# Mutating an antibody Fv against a Vibrio transposase

The target is a transposase from Vibrio, possibly a single domain of it.

Target sequence: MNKNTFSQVMTIMAPYRKKGIPFRQKQIRRLILILEDIFQHEKYLGEQLHKVGRRQIIGYWERTKHESNQTRKEKYAILKLFFEQAHLRGRVPFPKLDL

Starting Fv, with VH and VL each numbered sequentially: VH: QVQLVQSGAEVKKPGSSVKVSCKASGGFSIISAIGWVRQAPGQGLEWVGSVTLIFEKPNYARKFQGRVTITADKSSNIAYMELTSLRFEDTAVYYCARLLLMFLDDGGYRFYDEDIVWGQGTTVTVSS VL: QSALTQPPSASGSPGQSVTISCTGTYNDVGNLKYVSWYQQHAGKVPKLMIFEVSKRPSGVPDRFSGSKSGNTASLTVSGLQAEDEADYYCSSYDISSKNYVFGGGTKLTVL

Predicted structure:
């Protein structure tokens, strides 16, 4: 991820980062890593945040299908919040959980 | 999973310099810091310093200030540690370690240990 | 920067519990907020066993536990096994300098 894209994400998520809550700090770190994975696997996006949509999130869930149910739920929560804060179109698809 | 691969063993004379490399097989995340830890024969672990990739900012332990330079190149995914004015006491195994950042609400950051990854180590021998 | 003092050695028999201490030079509450513990077998790279005083990374058995009281952090290894024979290092992280300090290490022998 380039510095400009990183700065955009941190600016978008600034209201969520307030209060120094450790769980939120962990979630911001996760968000950065999720977006890096997406841009690395779909380089044609050119690190344009507004191009991240349902297809990209489904691809991410497929690449990380072995993660625990709790981890996938927490990642879903931070992605949903990111789409809301960034005013992205569409709904974040919920991950398939292990039985 | 990222793997760190370090350059090969080196034999150096006192007063010379050594530059050890550390390559990330999966690349470095922008939220990475690359730390360096050394271990002299039969001795404990000793922190040397680090570089934080997003800010390109080094931090050095006081003992090494003025003799060490730590850099990273995101385009090649290689970090370097150069130690100058070598002494016999600098004989050690030098490890690189990749740490991830955790961002604080005040605009600050800290290193986060849970996801630490170690290189295999590079033996540097200082001998006349 | 704080110096960290560990006993040079510790020992126990299989199935017992052993506690290794890590004491800061200054008696200041919070100096040990970011304490980690590393296990190192001979000729191997260090392995993170505990971070942030008491948290276990994934894959570390729950018989490894960490705690602190005052300026002393502790690693407890319960149900001691032969494979636990190794050197153990504590570390403390200073957020402002971004530097770590390691303890001198403790050689754990399984009798």
């Amino acid at each position: 991820m380039n510095k400009n894209t990183f700065s955009q994400v941190m600016t978008i998520m600034a209201p969520y980062r307030k209060k120094g809550i450790p769980f939120r700090q962990k979630q911001i770190r996760r968000l950065i890593l999720i977006l890096e994975d997406i841009f690395q696997h779909e380089k044609y996006l050119g690190e344009q945040l507004h191009k991240v949509g349902r297809r990209q999130i489904i691809g991410y869930w497929e690449r990380t299908k072995h993660e625990s149910n709790q981890t996938r739920k927490e990642k879903y929560a931070i992605l949903k919040l990111f789409f809301e804060q960034a005013h992205l179109r569409g709904r974040v698809p919920f991950p398939k959980l292990d039985l | 999973q990222v793997q760190l691969v370090q350059s090969g063993a080196e034999v150096k004379k006192p007063g010379s310099s050594v530059k050890v490399s550390c390559k990330a097989s999966g690349g470095f995340s922008i939220i990475s810091a690359i730390g360096w830890v050394r271990q002299a024969p039969g001795q404990g672990l000793e922190w040397v310093g680090s570089v934080t990739l997003i800010f390109e900012k080094p931090n050095y332990a006081r003992k090494f200030q003025g003799r060490v330079t730590i850099t990273a190149d995101k385009s090649s995914n290689i970090a370097y540690m150069e130690l100058t004015s070598l002494r016999f006491e600098d004989t050690a195994v030098y490890y690189c370690a990749r740490l991830l950042l955790m961002f604080l609400d005040d605009g600050g950051y800290r290193f986060y240990d849970e996801d630490i990854v170690w290189g295999q180590g590079t033996t540097v021998t200082v001998s006349s | 920067q704080s110096a960290l003092t560990q006993p040079p050695s510790a020992s126990g028999s299989p199935g017992q519990s052993v506690t290794i201490s890590c004491t800061g030079t200054y008696n200041d509450v919070g100096n040990l907020k970011y304490v980690s513990w590393y296990q190192q077998h001979a000729g191997k790279v260090p392995k993170l066993m505990i971070f942030e005083v008491s948290k276990r990374p994934s894959g570390v058995p729950d018989r490894f536990s960490g705690s602190k009281s005052g300026n002393t952090a502790s690693l407890t290894v319960s149900g001691l096994q032969a494979e636990d024979e190794a050197d153990y290092y504590c570390s403390s992280y200073d957020i402002s300098s971004k530097n770590y300090v390691f303890g001198g290490g403790t050689k754990l022998t399984v009798l």

All structures and binding effects here are computed estimates, and none has been tested by experiment.

## VH L101D and D115Y

What are L101D and D115Y likely to do to binding?

Prediction: Likely diminish it greatly compared with the starting design. In CDR-H3, VH L101 grazes target R29 and VH D115 forms a salt bridge with it. The variant cannot be placed reliably on the target, so its contacts offer no explanation.

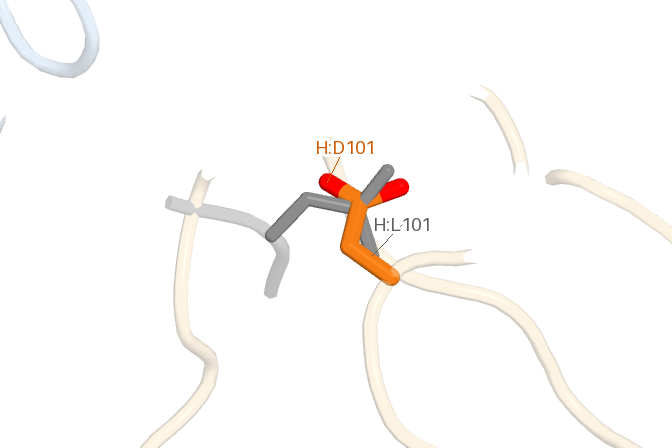
VH L101D, with the old side chain gray and the new one orange; target residues, blue in other close-ups, are too distant to draw. Each close-up shows one of several predicted models, with close polar atoms joined by dashes; the text counts only contacts that most of the models share.

## VH I30T and D115W

Does the I30T/D115W variant gain or lose affinity compared with the best design so far?

Prediction: It loses a great deal. In CDR-H1, VH I30 lies against target M1, N2, K3 and F6, while its backbone hydrogen-bonds to target E36. Threonine adds a hydrogen bond to E36 but packs against M1 alone. VH W115 rests on target R29 without a salt bridge. Either loss could matter.

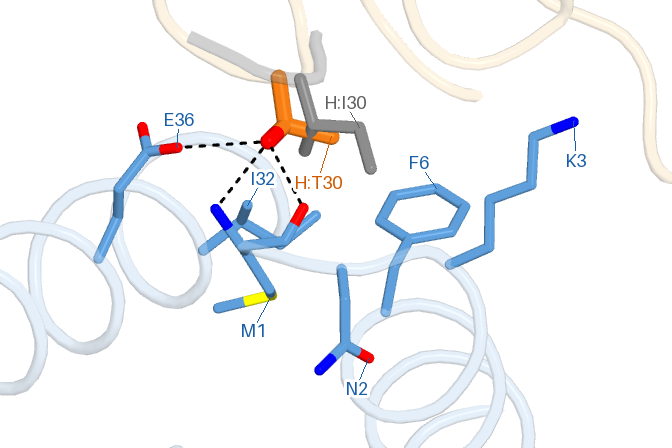
VH I30T beside target M1, N2, K3, F6, I32 and E36.

## VH I31F and Y112R

Do I31F and Y112R make this Fv a better binder?

Prediction: No, a far worse one. VH I31 nestles among target F6, R29, I32 and L33, and VH Y112 leans on R29. The variant has no reliable binding geometry. Phenylalanine may crowd the site, and arginine may repel R29.

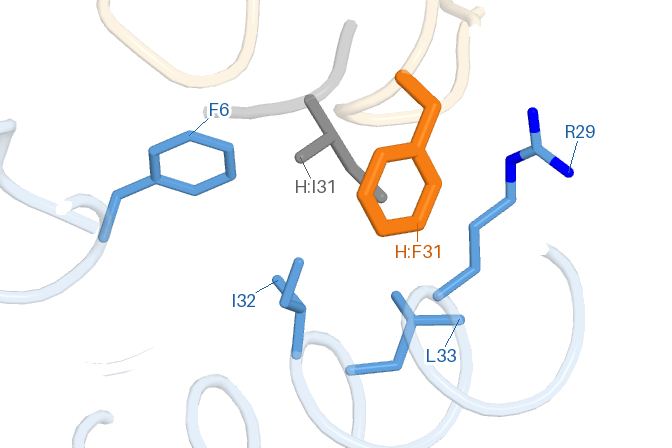
VH I31F with target F6, R29, I32 and L33.

## VH I30Y and F103L

How are I30Y and F103L likely to affect binding?

Prediction: Likely weaken it sharply. VH Y30 keeps target K3, F6 and the E36 hydrogen bond but loses M1 and N2. In CDR-H3, VH L103 still meets target F6 and M10, though without an aromatic ring. Either mutation may spoil the fit around F6.

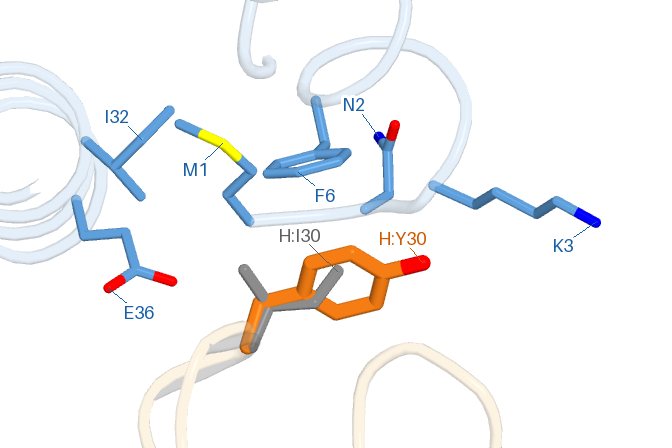
VH I30Y near target M1, N2, K3, F6, I32 and E36.

## VH I30V and L104S

Does affinity rise or fall with I30V and L104S?

Prediction: It falls. VH V30 keeps target M1 and the E36 hydrogen bond but loses N2, K3 and F6. VH S104, like leucine, only brushes target R17 and Q25, and VH F103 gains a backbone hydrogen bond to Q25. The shorter valine's lost packing is a plausible cause.

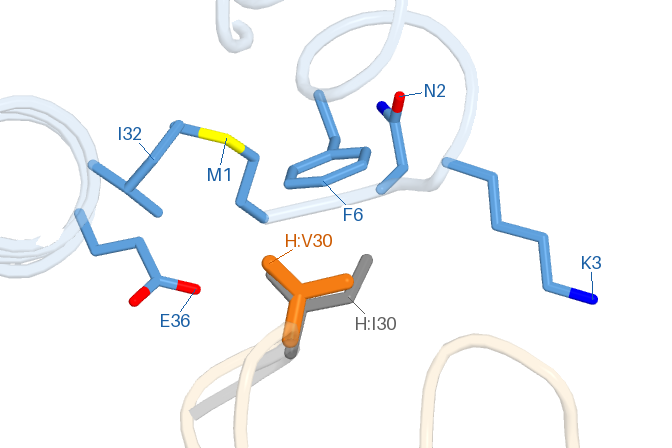
VH I30V with target M1, N2, K3, F6, I32 and E36.

## VH L104S and D105E

Do L104S and D105E give a better binder?

Prediction: No, it is about the same. VH S104 gains a backbone hydrogen bond to target R17. VH E105 stays against target K18 and G20 but gives up aspartate's K19 contact and hydrogen bond to the G20 backbone. These changes may offset each other. Tolerance of L104S here points toward I30V as the previous variant's problem.

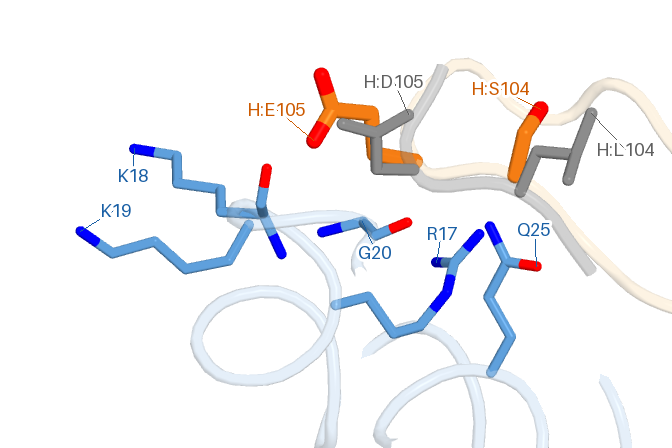
VH L104S and D105E beside target R17, K18, K19, G20 and Q25.

## VH I54Y and Y112K

What are I54Y and Y112K likely to do to binding?

Prediction: Likely diminish it. In CDR-H2, VH Y54 retains isoleucine's contact with target F6 and adds packing and a backbone hydrogen bond with target K3. However, VH K112 puts a positive charge beside target R29, where tyrosine had packed. Repulsion may outweigh the added contacts.

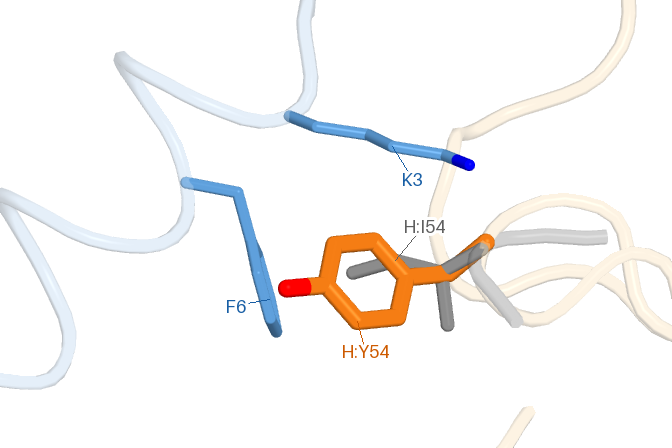
VH I54Y with target K3 and F6.

## VH D105E and D115S

Does the D105E/D115S variant gain or lose affinity?

Prediction: Neither; affinity is roughly conserved. VH E105 keeps target K18, K19 and the G20 hydrogen bond, though not the G20 packing. VH S115 loses the salt bridge to target R29, while VH I54 and M102 pick up target K3 and R29, respectively. That bridge therefore seems dispensable. The starting Fv remains the best design so far.

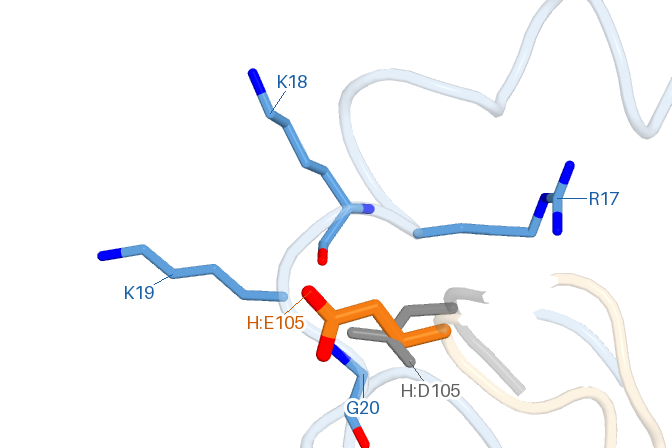
VH D105E near target R17, K18, K19 and G20.

## VH M102E and I116V

Do M102E and I116V make this Fv a better binder?

Prediction: Yes, they do. In CDR-H3, VH M102 lies against target Q25 and K26. Glutamate keeps the Q25 contact and forms a salt bridge with target R29, which loses its bridge to VH D115 and gains a hydrogen bond with VH Y112. VH position 116 makes no lasting contact before or after, so the new charge pair is the likelier, though unproven, cause. Both mutations are carried forward.

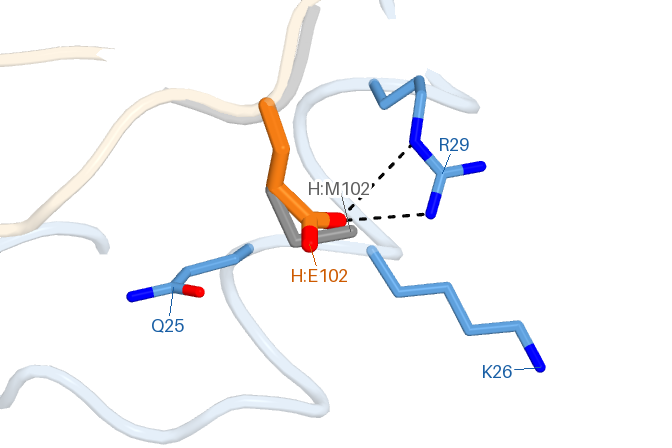
VH M102E with target Q25, K26 and R29.

## VH I54V and F55Y

How are I54V and F55Y likely to affect binding?

Prediction: Likely enhance it. VH V54 packs against target F6 as isoleucine does, and VH Y55 just reaches F6, whereas phenylalanine has no stable contact. CDR-H2 may settle more comfortably, but such small contact changes explain little. Both mutations join the best design so far.

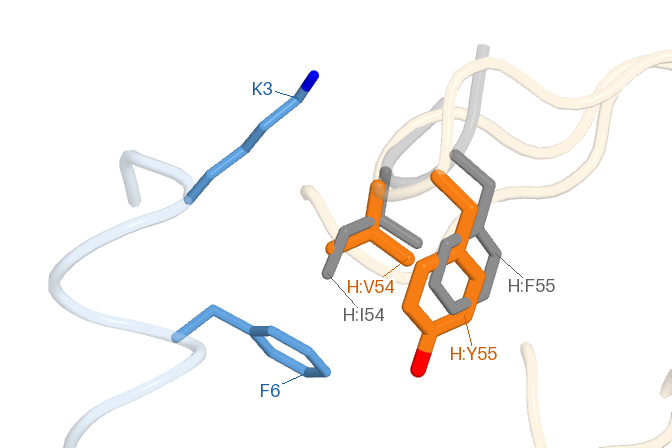
VH I54V and F55Y beside target K3 and F6.

## VH Y55W and L101P

Does the Y55W/L101P variant gain or lose affinity against the best design so far?

Prediction: It loses heavily. VH W55 gives up the light touch on target F6, while VH P101 grazes target R29 much as leucine does. The contacts hardly account for this, though proline's constrained backbone might distort CDR-H3.

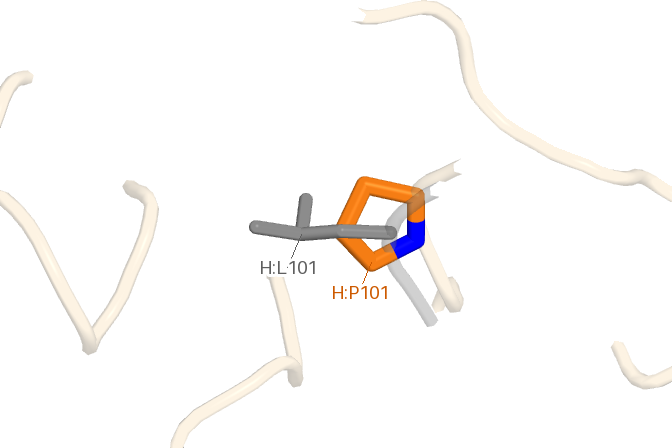
VH L101P, with no target residue near enough to draw.

## VH S29A and G107L

Do S29A and G107L improve the binder?

Prediction: No, it is much the same. VH A29 trades serine's hydrogen bond to target E36 for glancing contact with L33 and E36. VH L107 loses glycine's faint contact with target R17. Neither interaction appears essential, and neither mutation is kept.

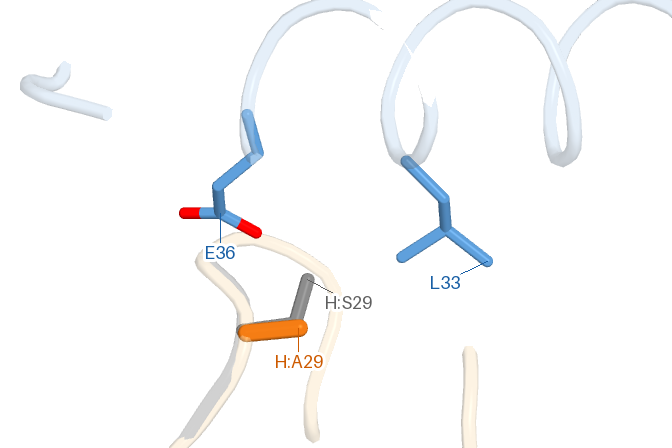
VH S29A with target L33 and E36.

## VH I31P and Y55I

What are I31P and Y55I likely to do to binding?

Prediction: Likely reduce it severely. VH I31 and Y55 both touch target F6, but the variant has no dependable placement to compare. Proline may reshape CDR-H1 and undo I31's packing, although Y55I could contribute.

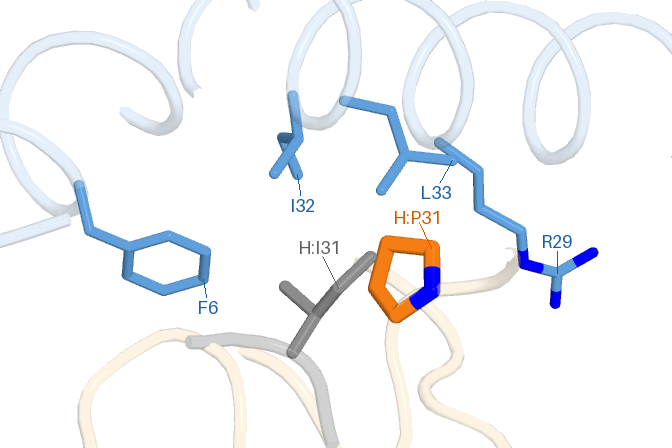
VH I31P among target F6, R29, I32 and L33.

## VH F103E and G107P

Is affinity gained or lost with F103E and G107P?

Prediction: The variant loses affinity. VH F103 sits on target F6, M10 and I32, whereas glutamate meets Q25 instead. VH P107 loses touch with target R17, and VH E102 loses target Q25 and its R29 salt bridge. VH L104 gains target M10, and VH D105 swaps packing on target G20 for a salt bridge to R17. A charge probably suits the hydrophobic patch poorly, though proline may also drive the rearrangement.

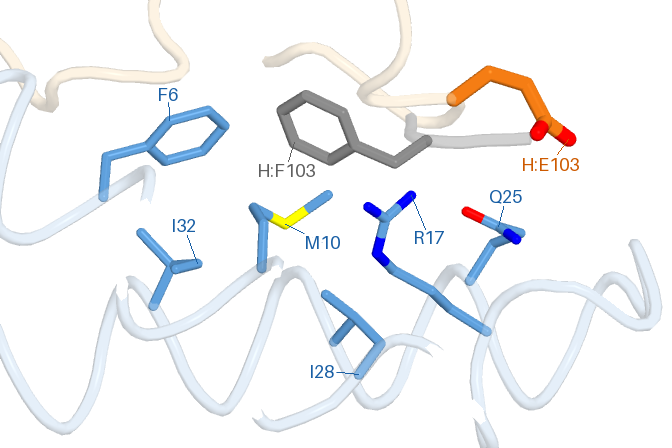
VH F103E with target F6, M10, R17, Q25, I28 and I32.

## VH L101F and Y112F

Do L101F and Y112F make a better binder?

Prediction: No, a much worse one. VH F101 still skims target R29 and VH F112 still packs against it, but VH E102 loses target Q25. Extra bulk at 101 or the missing hydroxyl at 112 may shift the loop; the contacts alone do not explain so large a drop.

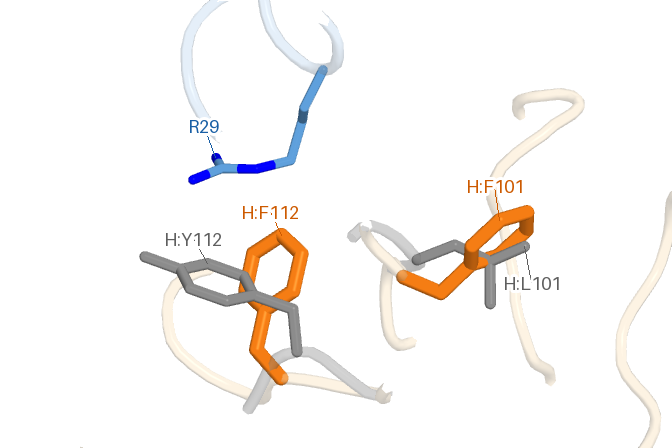
VH L101F and Y112F beside target R29.

## VH I54V, F55Y, M102E and I116V together

The best design overall carries these four mutations. Its interface is modeled confidently, and it is predicted to bind far better than the starting Fv.

Final sequence: VH: QVQLVQSGAEVKKPGSSVKVSCKASGGFSIISAIGWVRQAPGQGLEWVGSVTLVYEKPNYARKFQGRVTITADKSSNIAYMELTSLRFEDTAVYYCARLLLEFLDDGGYRFYDEDVVWGQGTTVTVSS VL: QSALTQPPSASGSPGQSVTISCTGTYNDVGNLKYVSWYQQHAGKVPKLMIFEVSKRPSGVPDRFSGSKSGNTASLTVSGLQAEDEADYYCSSYDISSKNYVFGGGTKLTVL

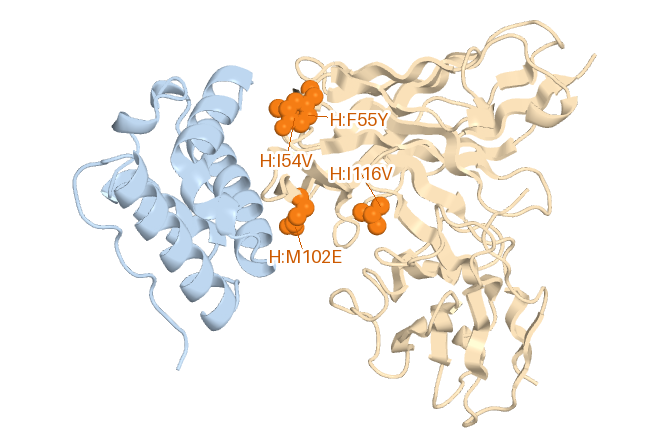
The final complex, with the target pale blue, the Fv pale orange and the mutated side chains as orange spheres.

## What this target wants from a binder

The predictions favor hydrophobic VH side chains around target F6: isoleucine at 30 and 31, phenylalanine at 103, and valine at 54 paired with tyrosine at 55. Around the positively charged target R29, they favor glutamate at VH 102 and tyrosine at VH 112. In the final model, VH E56 also forms a salt bridge with target K3, and VH L100 packs against R29. VH positions 29, 104, 105 and 107 appear more forgiving.

Because the mutations come in pairs, individual blame remains uncertain. Still, the predictions argue against replacing VH I30, I31 or F103, or even L101 despite its scant contact. They also disfavor positive charges at VH 112, bulky aromatics at VH 115, and prolines at VH 31, 101 or 107.